The starting design was a 67-residue helical minibinder that laid its first two helices against a largely helical, acidic surface of a phage tail assembly protein from Enterobacterales.

Target sequence: MMTETMKASGTLALGVEYNGEMHRDYVLRLPTVGDEIDASDADVPDSGFGVALMAACLEKLGTIPKENLTYDLLRGLLSEDYEQLRVARDELKKKLKPESGAGGTSDTPASGSGDTATATKTSGR

Starting binder sequence: MSEESKRRIVSRFLRMMRKKIRLAEKGKVSSEEFEELAEHIENLGYVIKQDEDMRRIFIEKLAEEAQ

Predicted complex (target, then binder):
């Protein structure tokens, strides 16, 4: 479901080298629970957790095979390029939260439409 | 998932919690790093709560730290 409409794409300023070419065009998605688990179990330092999770979120970076979109590859990004990925993912998260324009007029005489929190990410907390 | 993997996940979760506390002590609760860390802690916390073995491991590690 999320993978059909909840993706971000763009082009990095420098990108990363793979097989003698610079790869800059990305498509990313939000992390799943499984991605969080896998990144937490990965053999990476704690300071690298965010990068490992970002690697799992990348669906495409240039023509690099998906199985090679790894923590080690992303360690080579310029900080500016990594920040671009992080910002893009944050924008996706924002789109997920406000699924409906819930009215803010919920007084006693106002319509009692359900004001329950609707922000569920990949699991129904 | 192996017992060893579950222990690694819980250990990383606890290290994230300690790092978050240190950032708060430095007054960095509005930082991007703090906010991202809090989100990861929330997500992993849910995973741990749903897994019987991870809950047990979490309690064990807390008891060890309380000594």

All structures and binding outcomes described here were computed, not measured in experiments.

On binder helix 1, S5, R8 and I9 gathered around target D41, R12 and R15 formed salt bridges with target D46, and M16 rested on target F49. On helix 2, binder H40, N43, L44 and V47 covered target E36, I37, S40 and F49. Binder E32 and E36 paired with target R86, and binder E39 with target K93. Every mutation below was made in the binder.

## Trial 1: M16->F

Binder M16, which lay against target F49, became phenylalanine. The mutant was predicted to bind more avidly than the starting design and became the running best. F16 touched both target F49 and D46, while a shift in pose cost binder H40 its hydrogen bond to target E36 and binder L44 its contact with that residue. The rigid ring probably covered this patch well enough to outweigh those losses.

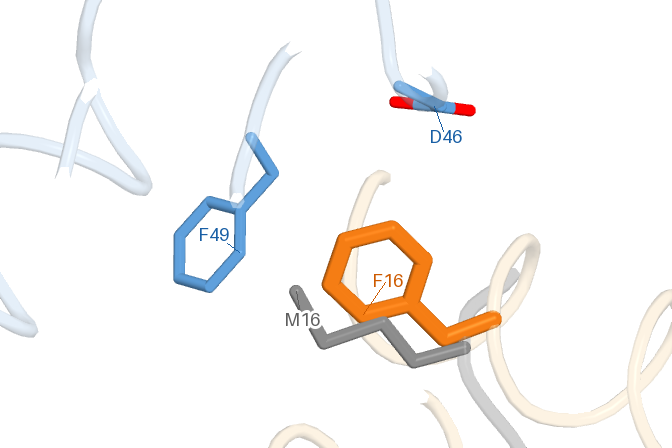
M16->F beside target D46 and F49, with the old side chain in gray, the new one in orange and target residues in blue. Each close-up shows one of several predicted models, with close polar atoms joined by dashes; a bond that most other predictions lack is treated as absent in the text.

## Trial 2: R12->Q

Glutamine replaced binder R12, which hydrogen-bonded to the backbone of target S40, A42 and V44, leaned on S40 and F49, and paired with D46. The variant was predicted to be a far looser binder than the running best. It had no reliable placement on the target. Glutamine is shorter and neutral, and presumably could not reproduce the arginine's network.

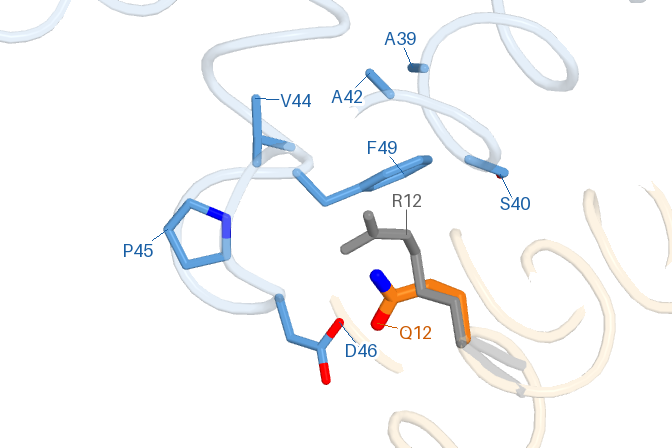
R12->Q among target S40, A42, V44, D46 and F49.

## Trial 3: S5->E

Binder S5, a hydrogen-bond partner of target D41 early in helix 1, became glutamate. Under this mutation, predicted binding was worse. E5 pressed against target D41, bringing like charges together. The likely repulsion was apparently not offset by gains in the shifted pose, where binder E39 packed against target K93 and binder H40 regained its bond to target E36.

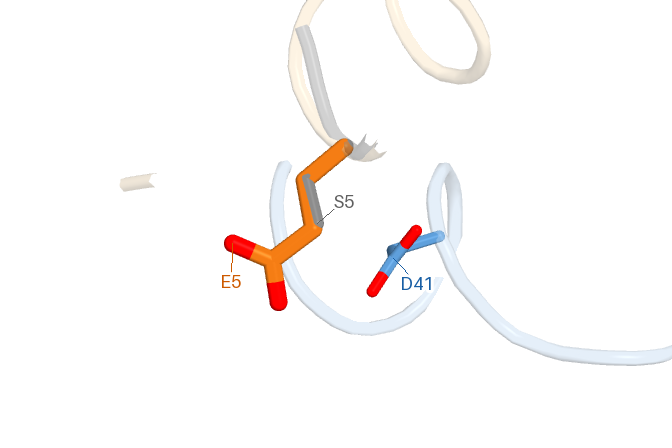
S5->E beside target D41.

## Trial 4: R12->Y

Tyrosine took the place of binder R12, which held the target backbone around the A42 and V44 loop and paired with target D46. Modelled binding was greatly diminished, and no dependable complex emerged. Tyrosine has bulk and a hydroxyl group, but the site seemed to need the charge and hydrogen-bond donors of a guanidinium group.

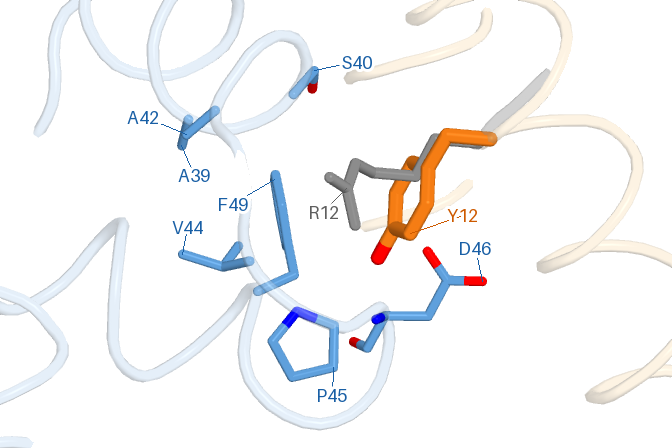
R12->Y with target S40, A42, V44, D46 and F49.

## Trial 5: S5->T

Threonine added a methyl group to binder S5, which hydrogen-bonded to target D41. This interface was predicted to bind worse than that of the running best. T5 kept the bond and also packed against D41, but the binder moved: its I9 left target D41 and its R12 stopped packing against target S40, although its L44 reached target F49. The branched side chain may have unsettled the fit of helix 1.

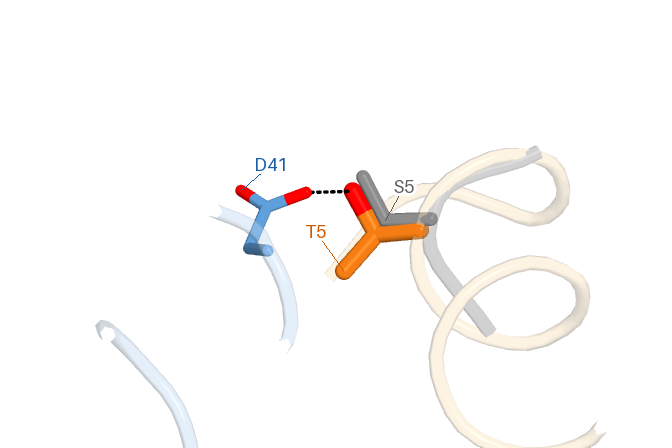
S5->T next to target D41.

## Trial 6: F16->M and H40->F

Binder F16, against target D46 and F49, reverted to methionine, and binder H40, also against F49, became phenylalanine. The variant performed far worse than the running best in the predictions, with no credible bound arrangement. The reversion removed an earlier gain, but the sequence differed from the starting design only at position 40, so phenylalanine there probably contributed too.

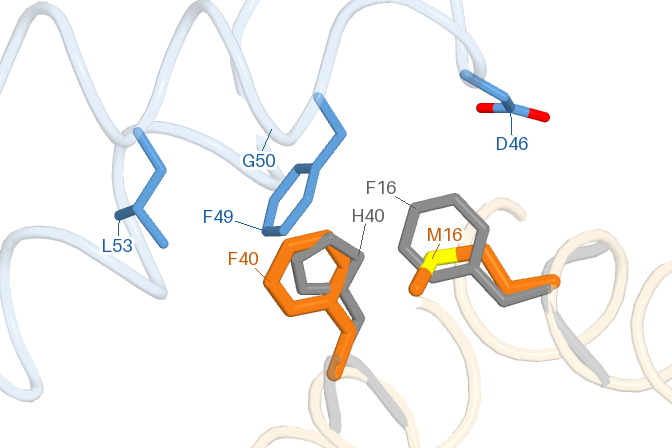
F16->M and H40->F with target D46, F49, G50 and L53.

## Trial 7: E32->S

Serine replaced binder E32 on helix 2, which formed a salt bridge with target R86 but also lay near the like charge of target E83. The mutant was expected to bind about as well as the running best and was not carried forward. S32 made no lasting contact, and in the shifted pose binder R8 gained a hydrogen bond to the backbone of target D41. Losing an attraction and a repulsion together may have roughly balanced out.

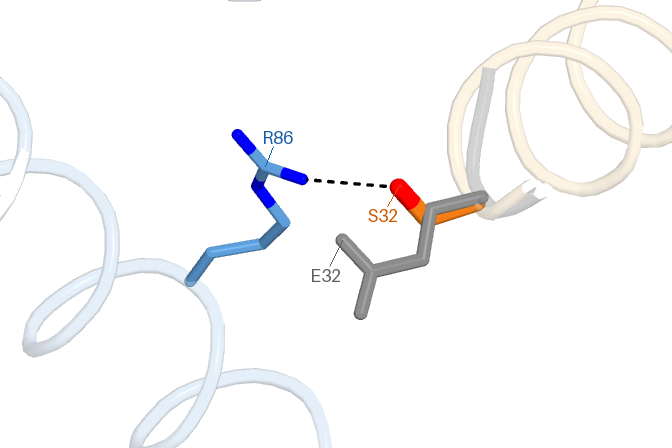
E32->S near target R86.

## Trial 8: E36->W

Binder E36, another salt-bridge partner of target R86, became tryptophan. The prediction was for a much looser binder than the running best. The variant could not be docked with confidence, leaving it unclear whether the lost charge or the large ring was responsible.

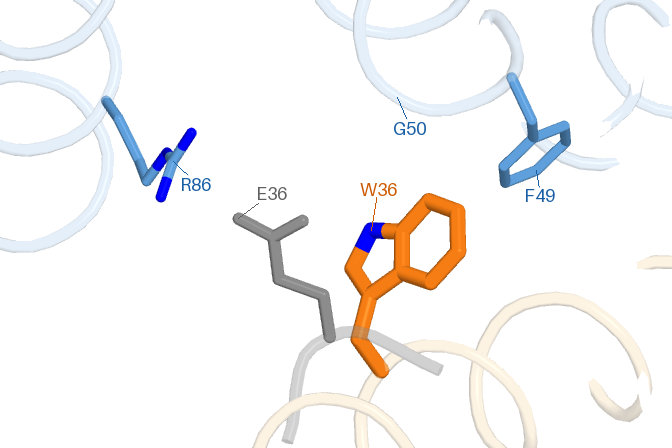
Binder E36->W with target F49, G50 and R86.

## Trial 9: I9->V and F16->I

Binder I9, against target S40 and D41, became valine, and binder F16, against target D46 and F49, became isoleucine. Under these mutations, computed binding was far worse, and no trustworthy pose was found. The smaller side chains may have left helix 1 underpacked against the target, though neither mutation was tested alone.

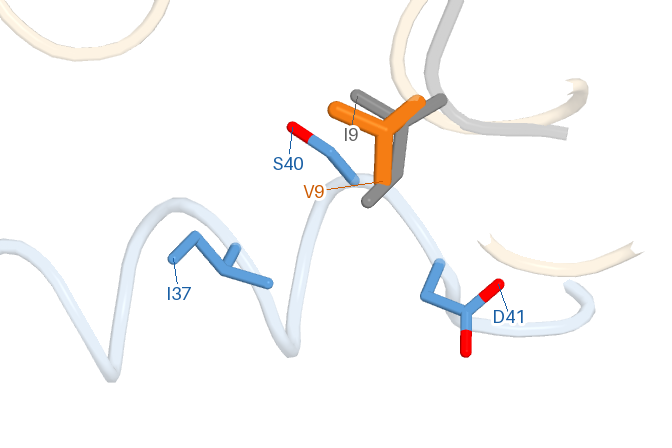
I9->V with target I37, S40 and D41.

## Trial 10: S5->N and I9->Y

Asparagine replaced binder S5, the hydrogen-bond partner of target D41, and tyrosine replaced binder I9, which lay on target S40 and D41. Predicted binding was sharply diminished, and the binder's position became uncertain. Larger residues on adjacent helical turns could have crowded the target surface, but their effects could not be separated.

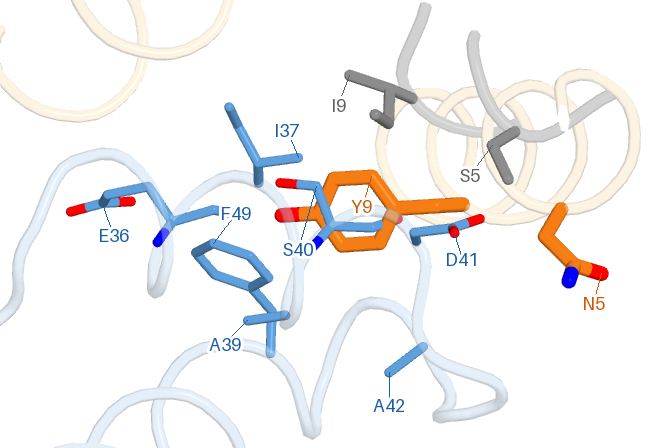
S5->N and I9->Y around target I37, S40 and D41.

## Trial 11: S5->T and E36->G

Binder S5, bonded to target D41, became threonine, while binder E36, paired with target R86, became glycine. The resulting interface was predicted to bind worse. As in trial 5, T5 bonded to and packed against target D41 while binder I9 slipped off it, and G36 had no stable partner. S5->T was already unfavorable alone, so the glycine's share was uncertain. Because a pose survived without this salt bridge, bulk was probably part of the problem with E36->W.

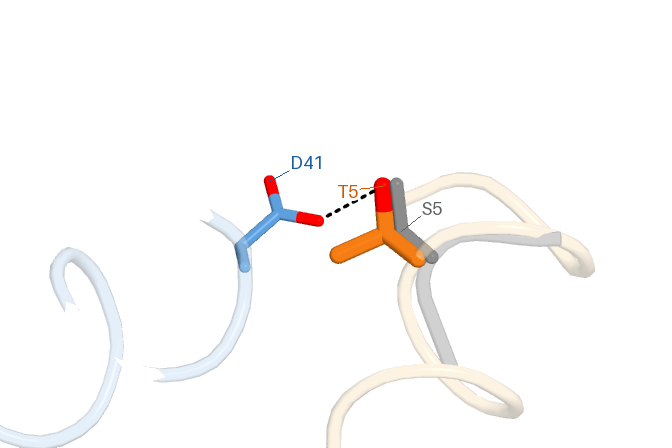
S5->T beside target D41.

## Trial 12: R12->Q and F16->Y

Glutamine replaced binder R12, which engaged the target loop backbone and D46, and tyrosine replaced binder F16, which covered target D46 and F49. The variant was predicted to perform far worse than the running best and lacked a well-defined bound structure. R12->Q alone had done the same, so the trial said little about tyrosine at position 16.

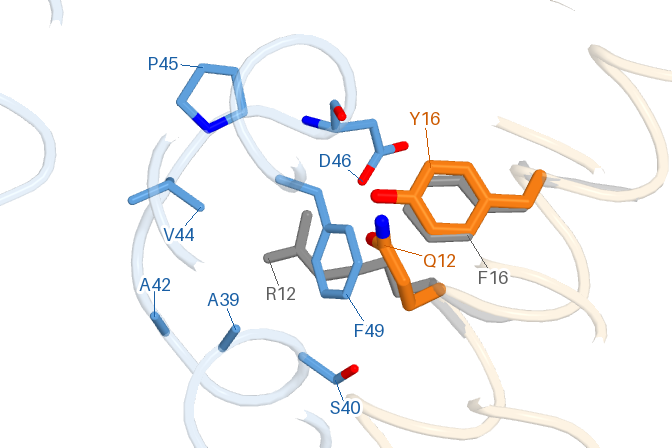
R12->Q and F16->Y with target S40, A42, V44, D46 and F49.

## Trial 13: R12->N

Binder R12, which spanned the target from the S40 backbone to the D46 side chain, became asparagine. The mutant was expected to bind far less avidly than the running best, and no convincing interface formed. An amide can donate hydrogen bonds, but this one probably lacked both the reach and the charge required.

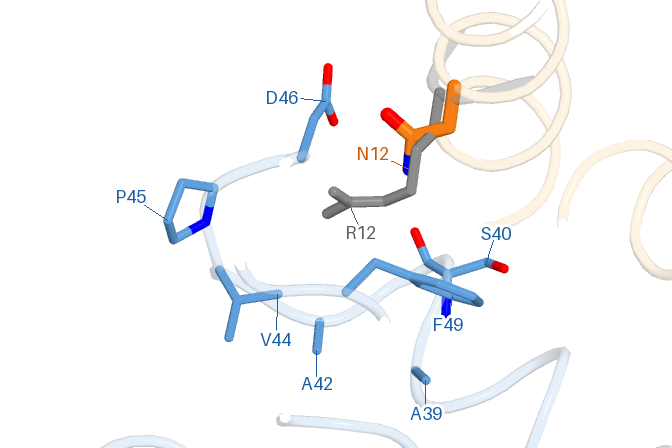
R12->N among target S40, A42, V44 and D46.

## Trial 14: R12->A

Alanine cut binder R12 back to a methyl group, removing the part that met the target loop, D46 and F49. The binder was predicted to be far looser than the running best and had no reliable orientation on the target. Since alanine is unlikely to clash, the losses at this position most plausibly reflected the missing arginine interactions.

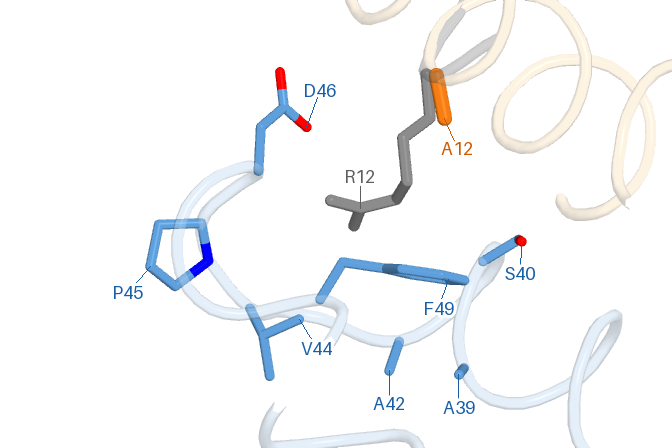
R12->A with target S40, A42, V44, D46 and F49.

## Trial 15: F16->W

Binder F16, resting on target D46 and F49, was enlarged to tryptophan. Under this mutation, modelled binding was worse. W16 touched the same residues, so the contacts did not explain the difference; the smaller phenyl ring may simply have fitted better.

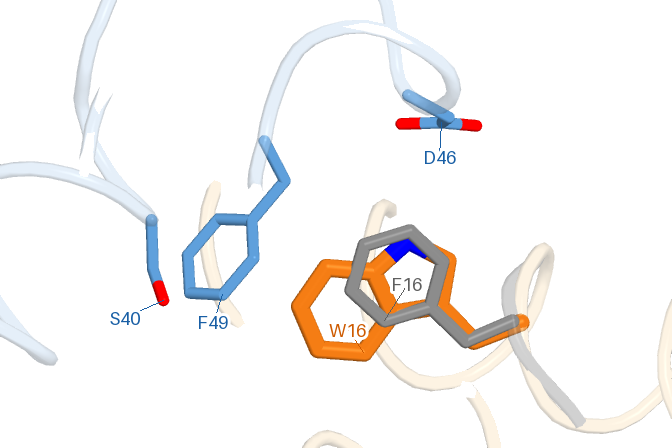
F16->W with target S40, D46 and F49.

## Trial 16: E32->R

Arginine reversed the charge of binder E32, which paired with target R86 and sat close to target E83. Predicted binding was enhanced, and the variant, carrying F16 and R32, became the running best. R32 formed a salt bridge with target E83 and packed against target R86 despite their shared charge. Given that serine had changed little, the gain probably came from this new pairing and packing more than from removing the glutamate.

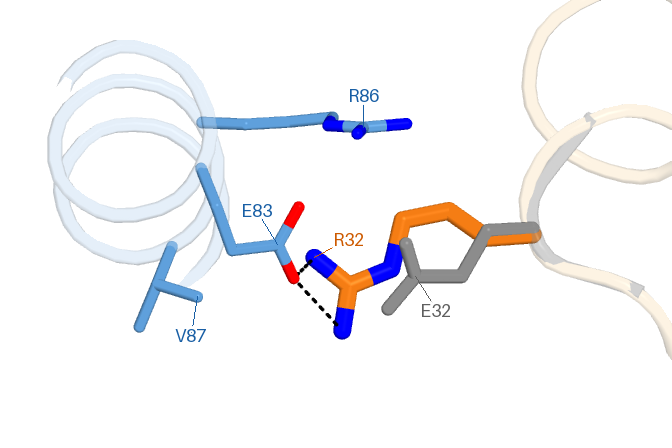
E32->R with target E83, R86 and V87.

## Trial 17: K19->R and H40->W

Binder K19, on helix 1 with no persistent target contact, became arginine, and binder H40, against target F49, became tryptophan. The interface was predicted to bind better, and both mutations joined the running best. R19 still had no steady partner, whereas W40 covered target G50 as well as F49. Glycine leaves room for a broad ring, making tryptophan the more plausible contributor, but neither mutation was isolated. The contrast with phenylalanine in trial 6 suggested that ring shape or an NH group might matter, although the backgrounds differed.

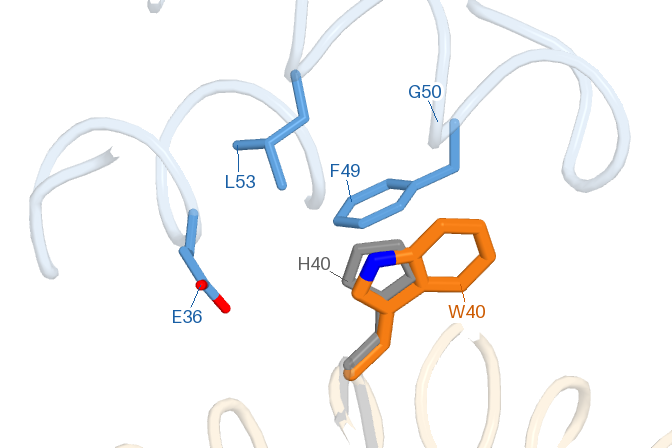
H40->W with target E36, F49, G50 and L53.

## Trial 18: I59->Y and E65->A

On binder helix 3, I59 became tyrosine and E65 became alanine; neither had been in regular contact with the target. The variant was predicted to perform far worse than the running best. The pose shifted, yet the new residues also stayed off the target, so direct contacts offered no explanation. One or both mutations may have disturbed the binder's own helical packing.

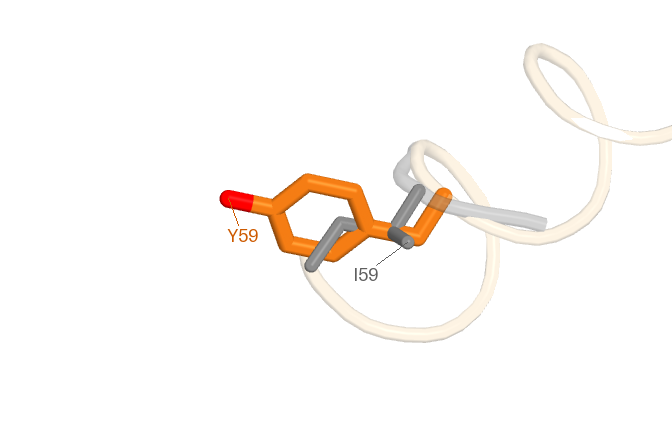
I59->Y, with no target residue near enough to be drawn.

## The final design and the target's preferences

The best design overall came from trial 17 and carried M16->F, K19->R, E32->R and H40->W. It was predicted to bind far better than the starting design, through a confidently modelled interface.

Final binder sequence: MSEESKRRIVSRFLRFMRRKIRLAEKGKVSSREFEELAEWIENLGYVIKQDEDMRRIFIEKLAEEAQ

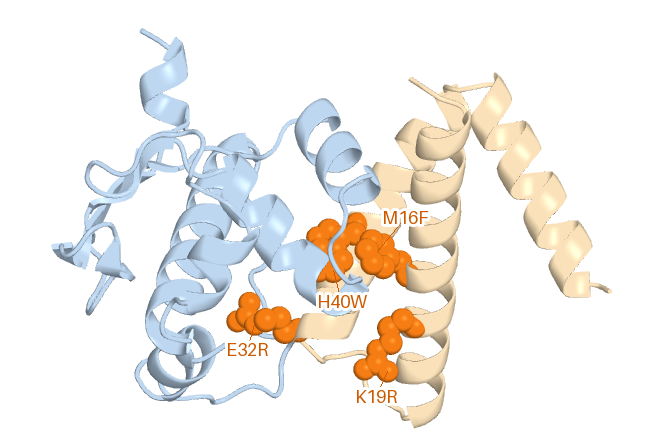
The whole final complex, with the target in pale blue, the binder in pale orange and side chains that differ from the start as orange spheres.

Most consistently, the predictions favored arginine at binder position 12, where it could engage the backbone of target S40, A42 and V44 and pair with D46. Around target D41 they favored a small serine at binder position 5 and retention of isoleucine at 9, although the latter was changed only alongside other mutations. Over target F49 they favored phenylalanine at binder position 16 and tryptophan at 40, the latter tested only together with R19. Near target E83 and R86 they favored arginine at binder position 32 and glutamate at 36. The salt bridges of binder R8, R15 and E39, the hydrogen bond of N43 and the packing of L44 and V47 completed the interface but were never tested by mutation.

The predictions disfavored every replacement tried for binder R12, an acidic or branched residue at position 5, tryptophan at 16 or 36, and probably phenylalanine at 40. They also argued for caution on helix 3, where a pair of mutations away from the target was enough to weaken predicted binding greatly.